The target is a bacterial DUF2017 domain-containing protein.

Target sequence: MIPFVRRADGVHLGMSSGERGVLTSLTEQLQQVLDGDLSSDPVAARMFPDAYRDDPDASAEFRRWTESDLVAQKTTNASTVHAWLTGARDGAFTSEDEQAWLRCLTDLRLTIADRLGIVDAATEAQSYGADTGVGLRDVYDWLGYVQEHLVETLTSAR

Starting nanobody, numbered sequentially rather than by an antibody scheme: QVQLQESGGGLVAAGGSLRLSCAASGNLSRIIERGWYRQAPGKERELVASIRLSGSIKYADSVKGRFTISRDNAKNTVYLAMASLKPEDTAVYYCAAEGYKVDLYGATVTLEGEYWGQGTQVTVSS

In silico complex, binder last:
Amino acid sequence: MIPFVRRADGVHLGMSSGERGVLTSLTEQLQQVLDGDLSSDPVAARMFPDAYRDDPDASAEFRRWTESDLVAQKTTNASTVHAWLTGARDGAFTSEDEQAWLRCLTDLRLTIADRLGIVDAATEAQSYGADTGVGLRDVYDWLGYVQEHLVETLTSAR
Amino acid sequence: QVQLQESGGGLVAAGGSLRLSCAASGNLSRIIERGWYRQAPGKERELVASIRLSGSIKYADSVKGRFTISRDNAKNTVYLAMASLKPEDTAVYYCAAEGYKVDLYGATVTLEGEYWGQGTQVTVSS
């Protein structure tokens, strides 16, 4: 399925039910991270780089200063994407929808990129299954395709 | 549960063409990989072609350049266009679908379900 489709009234979500299922699961996992304790979660470390990472007191202070704005932005983006995936929103994307999708896809890709670094060091078992199954690298590449297709559709180059 | 139904098999002369179809029904959320396998008499089942979530396609070396896998996600259908058929392509062709759970926290992708069609016979006469 083409993930996004330009129609006369704008860009529409075009993902298959399987693709929506995968992305819904990923988006829900991201929402849980953003709603929880960010100081103890490896996903949070990826989303807030260059914080005072080796100083727990400084890291807590950084989160107080920036967290309300950044967490609110990321939470809004993830919630918007989730609403589209579950059918609570339909029709044509607004400009706000477009930005929420681009940013949420970026957050998911950054999270998986971090995991691929850790997973690559420990993932020999997953490479043995490459001919019979889907690896975390395939999900990462798929999200890249989805994001690239969104950008192309928004620019009408397609 | 996912149900897969193949169609399009039959008898064809060498050098001929066939197009197989695999329609999927049921709960398709989490189905990430679809493919075609075949089993010739006295041989093990082997991969013919697969298409993954990313759009990545694999072909067996023996069919590369002659067979084309494609999908229509709106119809939940995967196709195998077979051209330049040879007697050694004679087999029962099975479509398959694989469902996966992706866990971002655990950094894992786990096979949750493997589904198969009943198979369709392709016979290539010399």

Every structure and every effect on binding described here is a computational prediction, not a measurement.

The first mutant carries S54Y in the binder's CDR2, and its predicted effect on binding, judged against the starting design, is neutral. Ser54 hydrogen-bonds to the target's Asp138 and rests against Asp141 and Trp142. The tyrosine gives up both aspartates, stays on Trp142 and reaches the target's Tyr145, so aromatic packing may be making up for the lost polar contact. The starting design remains the template, meaning the best design so far and the one on which each mutant is built.

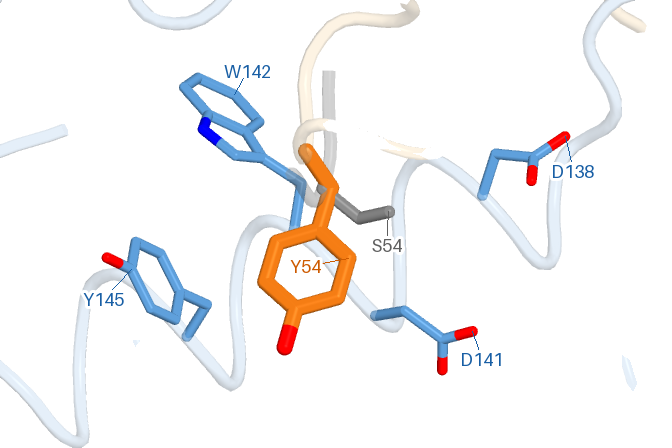
S54Y, with the old side chain in gray, the new one in orange, and target residues Asp138, Asp141, Trp142 and Tyr145 in blue. Here and below, any dashes link polar atoms that lie close in one sampled model; the text goes by what most predictions agree on, which may be fewer bonds.

For V102L in CDR3, the computed verdict is that binding stays steady. Val102 lies against the target's Leu26, and its backbone hydrogen-bonds to Gln29. Leucine keeps that bond but shifts its packing to the target's Leu136 and Val139. This looks like an even trade within one hydrophobic patch, and the template keeps valine.

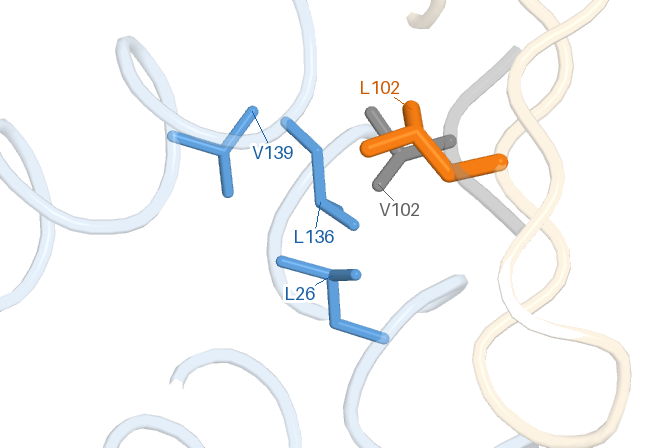
V102L among target residues Leu26, Leu136 and Val139.

Once D103W is made in CDR3, the modelled interaction with the target is preserved. Asp103 only grazes the target's Gln29, and the much larger tryptophan does no more. Since neither losing the charge nor adding the ring makes a difference, this side chain probably contributes little to the interface. The change is not kept.

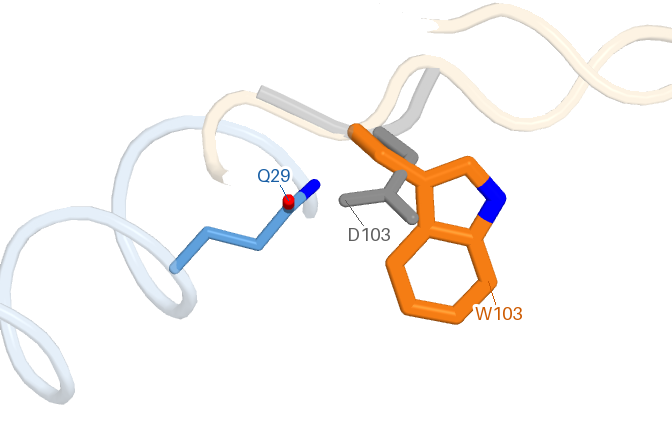
D103W beside the target's Gln29.

With V102S, predicted binding worsens sharply. Valine offers a nonpolar surface to the target's Leu26, whereas the serine mutant cannot be placed on the target with any confidence, so there are no new contacts to read. Given that leucine is tolerated, the likely problem is that a small, polar side chain cannot cover this greasy patch. Val102 stays.

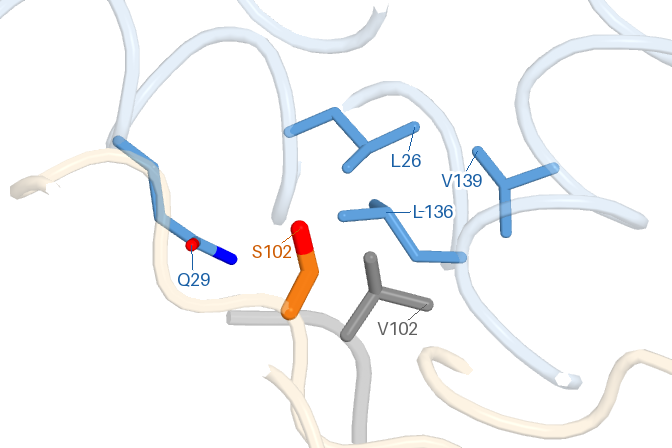
V102S with target residues Leu26, Gln29, Leu136 and Val139.

The S54G mutant is expected to bind on par with the template. Glycine loses the serine's hydrogen bond to the target's Asp138 and is left just brushing Glu19 and Trp142. Taken with the tyrosine result, this suggests that the hydrogen bond is dispensable, perhaps because water satisfies the aspartate about as well. The template is unchanged.

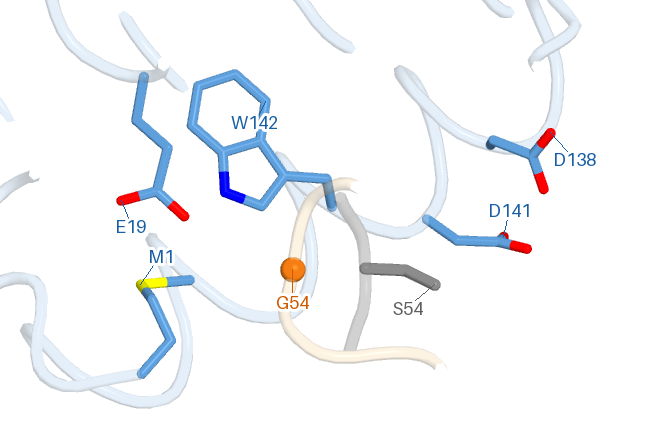
S54G with target residues including Glu19, Asp138, Asp141 and Trp142.

The K58N change in CDR2 is predicted to be neutral for binding. Lys58 makes only glancing contact with the target's Asp131, and asparagine finds no consistent partner. A lysine near an aspartate can look like a useful charge pair, but this one is apparently too loose to matter. Lys58 is retained.

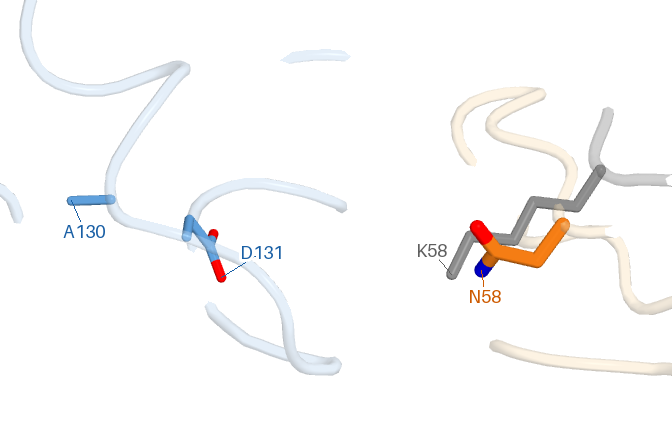
K58N near target residues Ala130 and Asp131.

The effect of L104Y in CDR3, judged against the template, is a large reduction in predicted binding. Leu104 nestles among the target's Leu26, Gln29 and Ile112, while its backbone hydrogen-bonds to Gln29 and Arg115. With tyrosine, no reliable bound arrangement emerges. A site that suits a compact aliphatic group may take poorly to a long, rigid ring with a polar tip. The template keeps leucine.

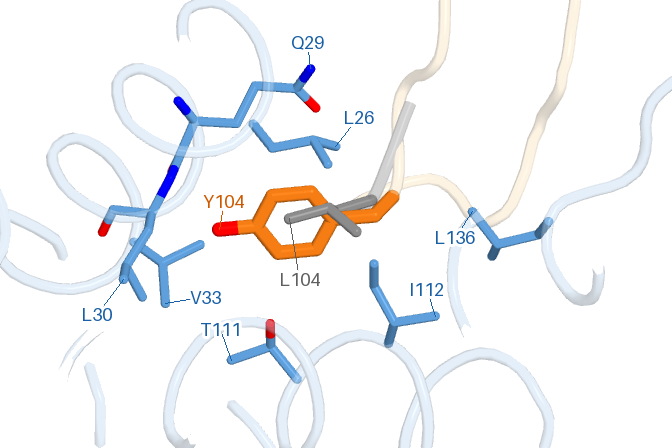
L104Y with target residues including Leu26, Gln29, Leu30, Thr111 and Ile112.

For A107G in CDR3, the computed verdict is improved binding. The alanine leans on the target's Arg115, while glycine hardly reaches Arg115 or Leu136. In exchange, the backbone of the binder's Tyr105 gains a hydrogen bond to Arg115. Removing the methyl group plausibly gives the loop the room or flexibility to present its main chain to the arginine. A107G is carried into the template.

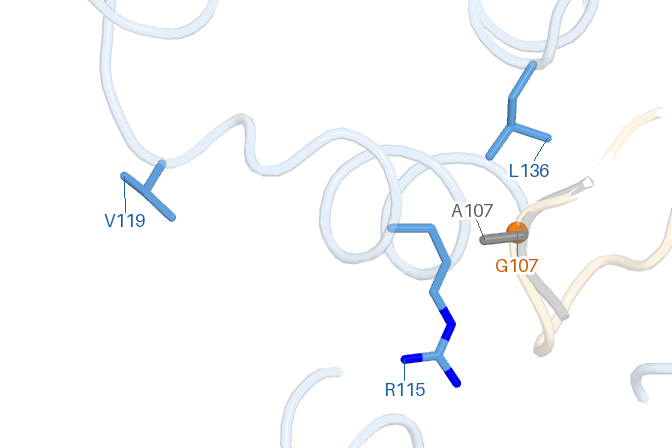
A107G with target residues Arg115, Val119 and Leu136.

Once G107S is made on this new template, the modelled interaction is weakened. Serine brings back the packing against the target's Arg115 that glycine largely lacks. The binder's Leu104 also picks up a backbone hydrogen bond to that arginine, and its Tyr105 engages the target's Asp41, so the contacts alone do not explain the decline. Both alanine and serine fare worse than glycine, which suggests that even a small side chain costs the loop something here. Gly107 stays.

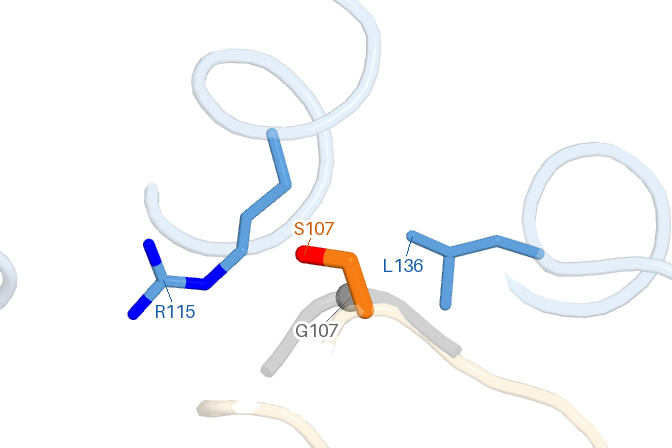
G107S beside target residues Arg115 and Leu136.

With L53K in CDR2, predicted binding falls steeply. Leu53 lies against the ring of the target's Trp142, and the lysine mutant has no convincing position on the target. Lysine probably replaces that hydrophobic contact poorly and brings a charge that is costly to shield from water. The change is dropped.

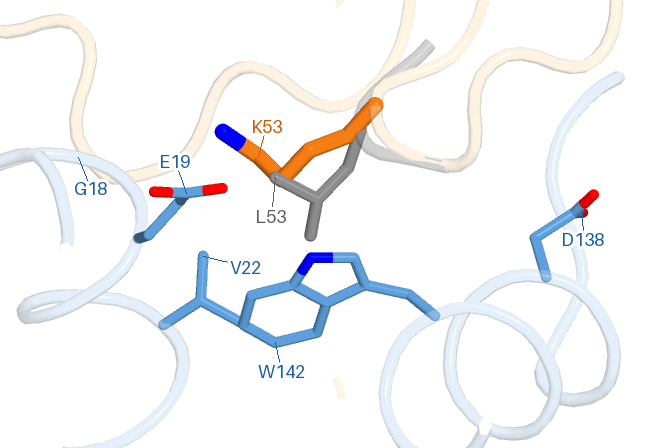
L53K with target residues Gly18, Glu19, Val22, Asp138 and Trp142.

The V102N mutant is expected to bind far more weakly than the template. In the template, Val102 touches the target's Leu26 and Val139 and holds its backbone bond to Gln29, but with asparagine the binding mode becomes uncertain. Asparagine is close in size to the tolerated leucine, so polarity, which it shares with serine, is the more likely cause. Valine is kept.

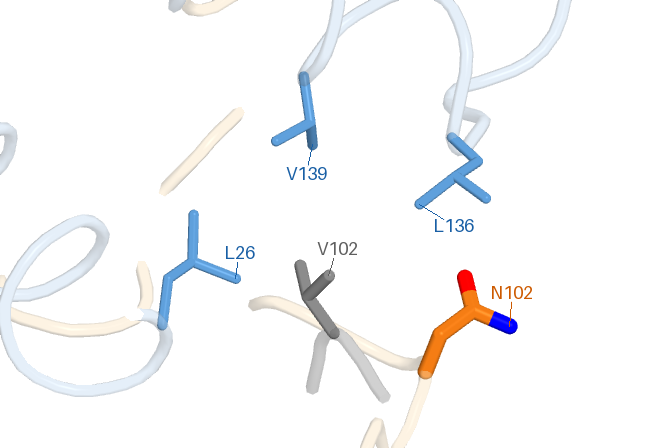
V102N laid onto the template's pose, with target residues Leu26, Leu136 and Val139.

The I32L change in CDR1 is predicted to help binding. Both isomers contact the target's Val22 and Val134. Elsewhere, the binder's Arg52 gains a salt bridge to the target's Asp138 as Ser54 loses its hydrogen bond to that aspartate, and the binder's Leu104 comes away from the target's Leu26. Leucine's different branching may seat the loops in a way that favors the salt bridge, although that link is an inference. I32L joins A107G in the template.

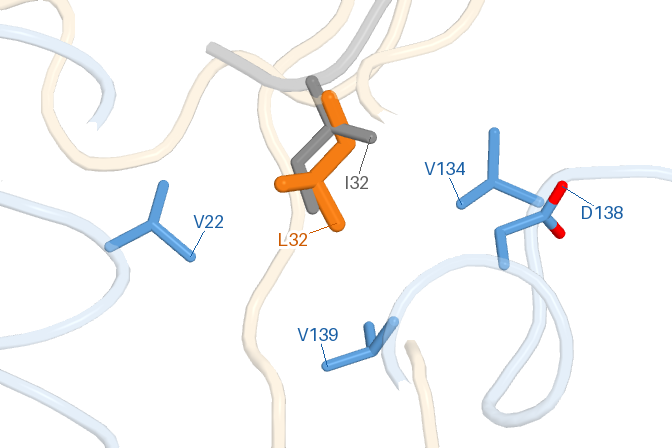
I32L with target residues Val22, Val134, Asp138 and Val139.

Judged against that template, the effect of L104P is a large drop in predicted binding. Leu104 here fits against the target's Gln29, Thr111 and Ile112 and bonds to Gln29 through its backbone. The proline mutant yields no trustworthy complex. Proline lacks both leucine's reach and a backbone NH, and it restricts the main chain, so it could disturb packing and hydrogen bonding together. It is not adopted.

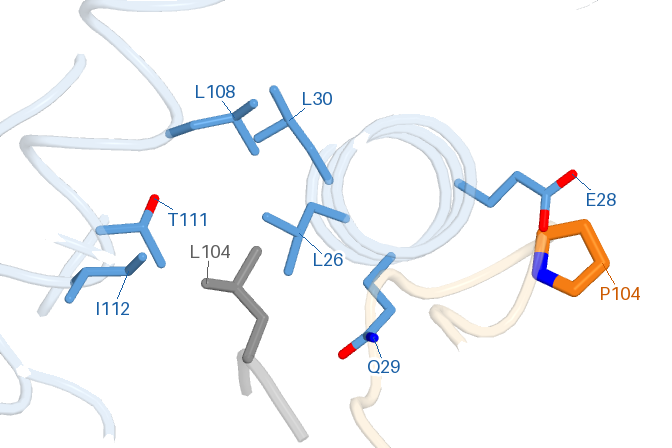
L104P laid onto the template's pose, with target residues including Gln29, Leu30, Thr111 and Ile112.

For Y105G in CDR3, the computed verdict is stronger binding. Tyr105 lies against the target's Val33 and Asp41, and glycine gives up that packing while keeping the backbone hydrogen bond to Arg115. No new contact accounts for the gain. The main chain seems to be the useful part of this residue, and the loop may settle more easily without a bulky ring to accommodate. Y105G is added to the template.

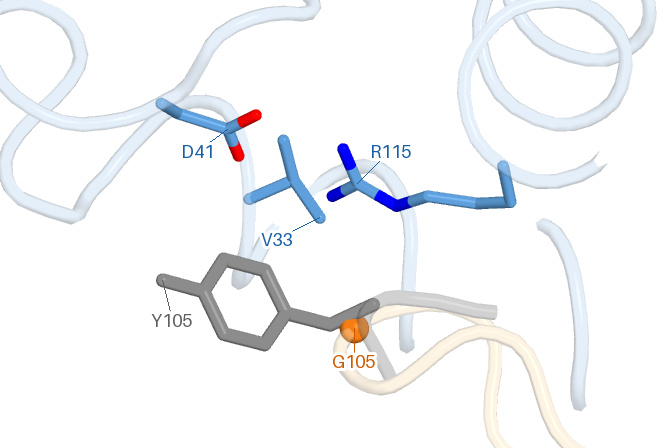
Y105G with target residues Val33, Asp41 and Arg115.

Once L104Y is made again, now in the loop carrying Gly105 and Gly107, the modelled interaction is severely undermined. Leucine contacts the target's Gln29, Leu30, Thr111 and Ile112. Tyrosine keeps these, extends to Leu26, Val33 and Leu108, and hydrogen-bonds to Thr111 and the backbone of Leu108. Its own backbone, however, loses the bond to the target's Arg115. The ring may fit only by straining or displacing the loop, so touching more of the target need not mean a better fit. Leu104 stays.

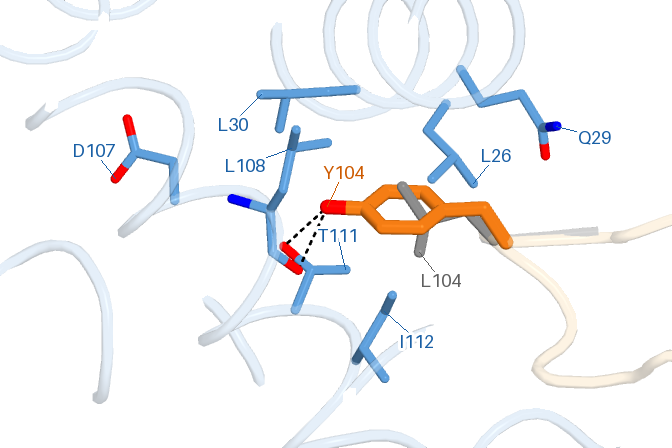
L104Y with target residues including Leu26, Gln29, Leu108, Thr111 and Ile112.

With L104N, predicted binding is far worse than the template's. In place of leucine's snug contacts around the target's Leu30 and Ile112, there is no well-defined complex to inspect. Asparagine is branched much like leucine but ends in a polar amide, which suggests that this site needs hydrophobic character as well as a matching shape. The template is left as it is.

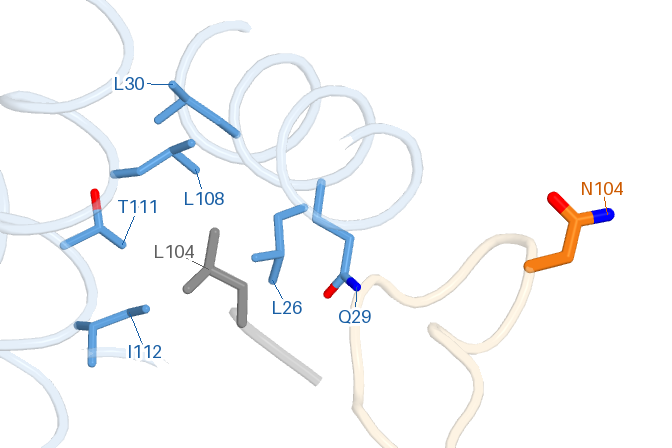
L104N laid onto the template's pose, with target residues including Gln29, Leu30, Thr111 and Ile112.

The S54K mutant is expected to bind more weakly than the template. Ser54 now sits against the target's Asp138 and Trp142. Lysine keeps Trp142, leaves Asp138 and forms a salt bridge with Asp141, while the binder's neighboring Leu53 loses contact with the target's Val22. Tyrosine and glycine are both tolerated on the starting template, so size alone is an unlikely cause. The salt bridge may simply not repay the cost of desolvating the lysine and shifting Leu53. Serine is retained.

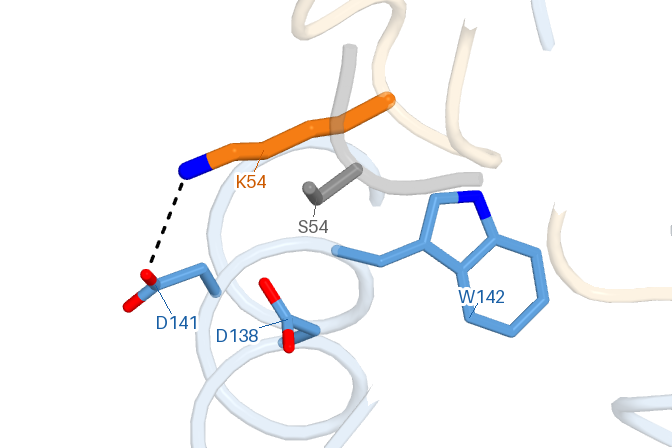
S54K with target residues Asp138, Asp141 and Trp142.

The G105A change is predicted to be neutral for binding. Alanine makes the same backbone hydrogen bond to the target's Arg115 as glycine and adds no packing. Position 105 thus appears to favor a small residue without strictly needing glycine, unlike position 107. The template keeps Gly105.

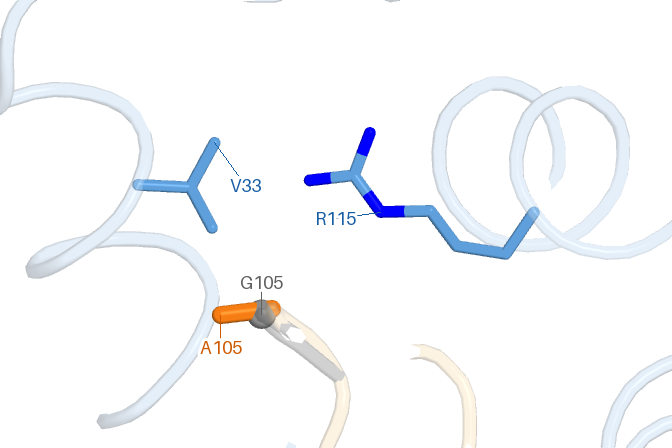
G105A with target residues Val33 and Arg115.

The best design overall carries I32L, Y105G and A107G. It is predicted to bind far better than the starting nanobody, and its interface is modelled with confidence.

Final sequence: QVQLQESGGGLVAAGGSLRLSCAASGNLSRILERGWYRQAPGKERELVASIRLSGSIKYADSVKGRFTISRDNAKNTVYLAMASLKPEDTAVYYCAAEGYKVDLGGGTVTLEGEYWGQGTQVTVSS

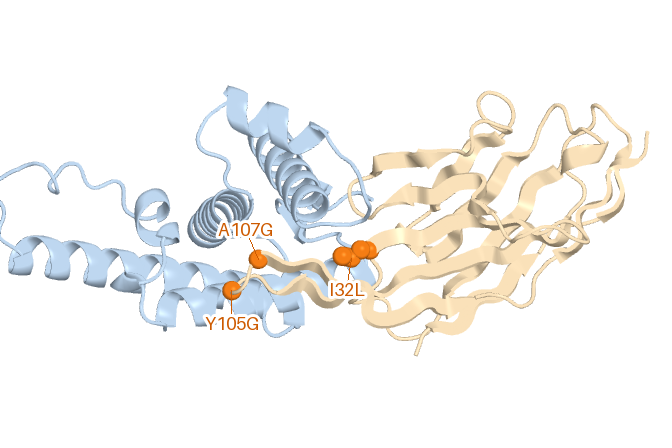
The whole final complex, with the target in pale blue, the binder in pale orange, and the side chains that differ from the start as orange spheres.

Against this target, the predictions favor aliphatic anchors on a CDR3 whose backbone can reach the target's Gln29 and Arg115. The binder's position 104 is best as leucine, set against the target's Leu30, Thr111 and Ile112, and position 102 takes valine or leucine on the adjacent hydrophobic patch. Small residues are preferred just beyond them, with glycine or alanine at 105 and glycine at 107.

In the other loops, the predictions favor Leu32 against the target's Val22 and Val134, and Leu53 against its Val22 and Trp142. The binder's Arg52 pairs with the target's Asp138, and the binder's Tyr100 and Val109 help cover the target's Val134, though no mutant tests these residues. Binder positions 58 and 103 appear indifferent to the changes tried, and 54 accepts serine, glycine or tyrosine. The choices to avoid are polar residues at 102, tyrosine, proline or asparagine at 104, lysine at 53 or 54, a bulky ring at 105 and even a small side chain at 107.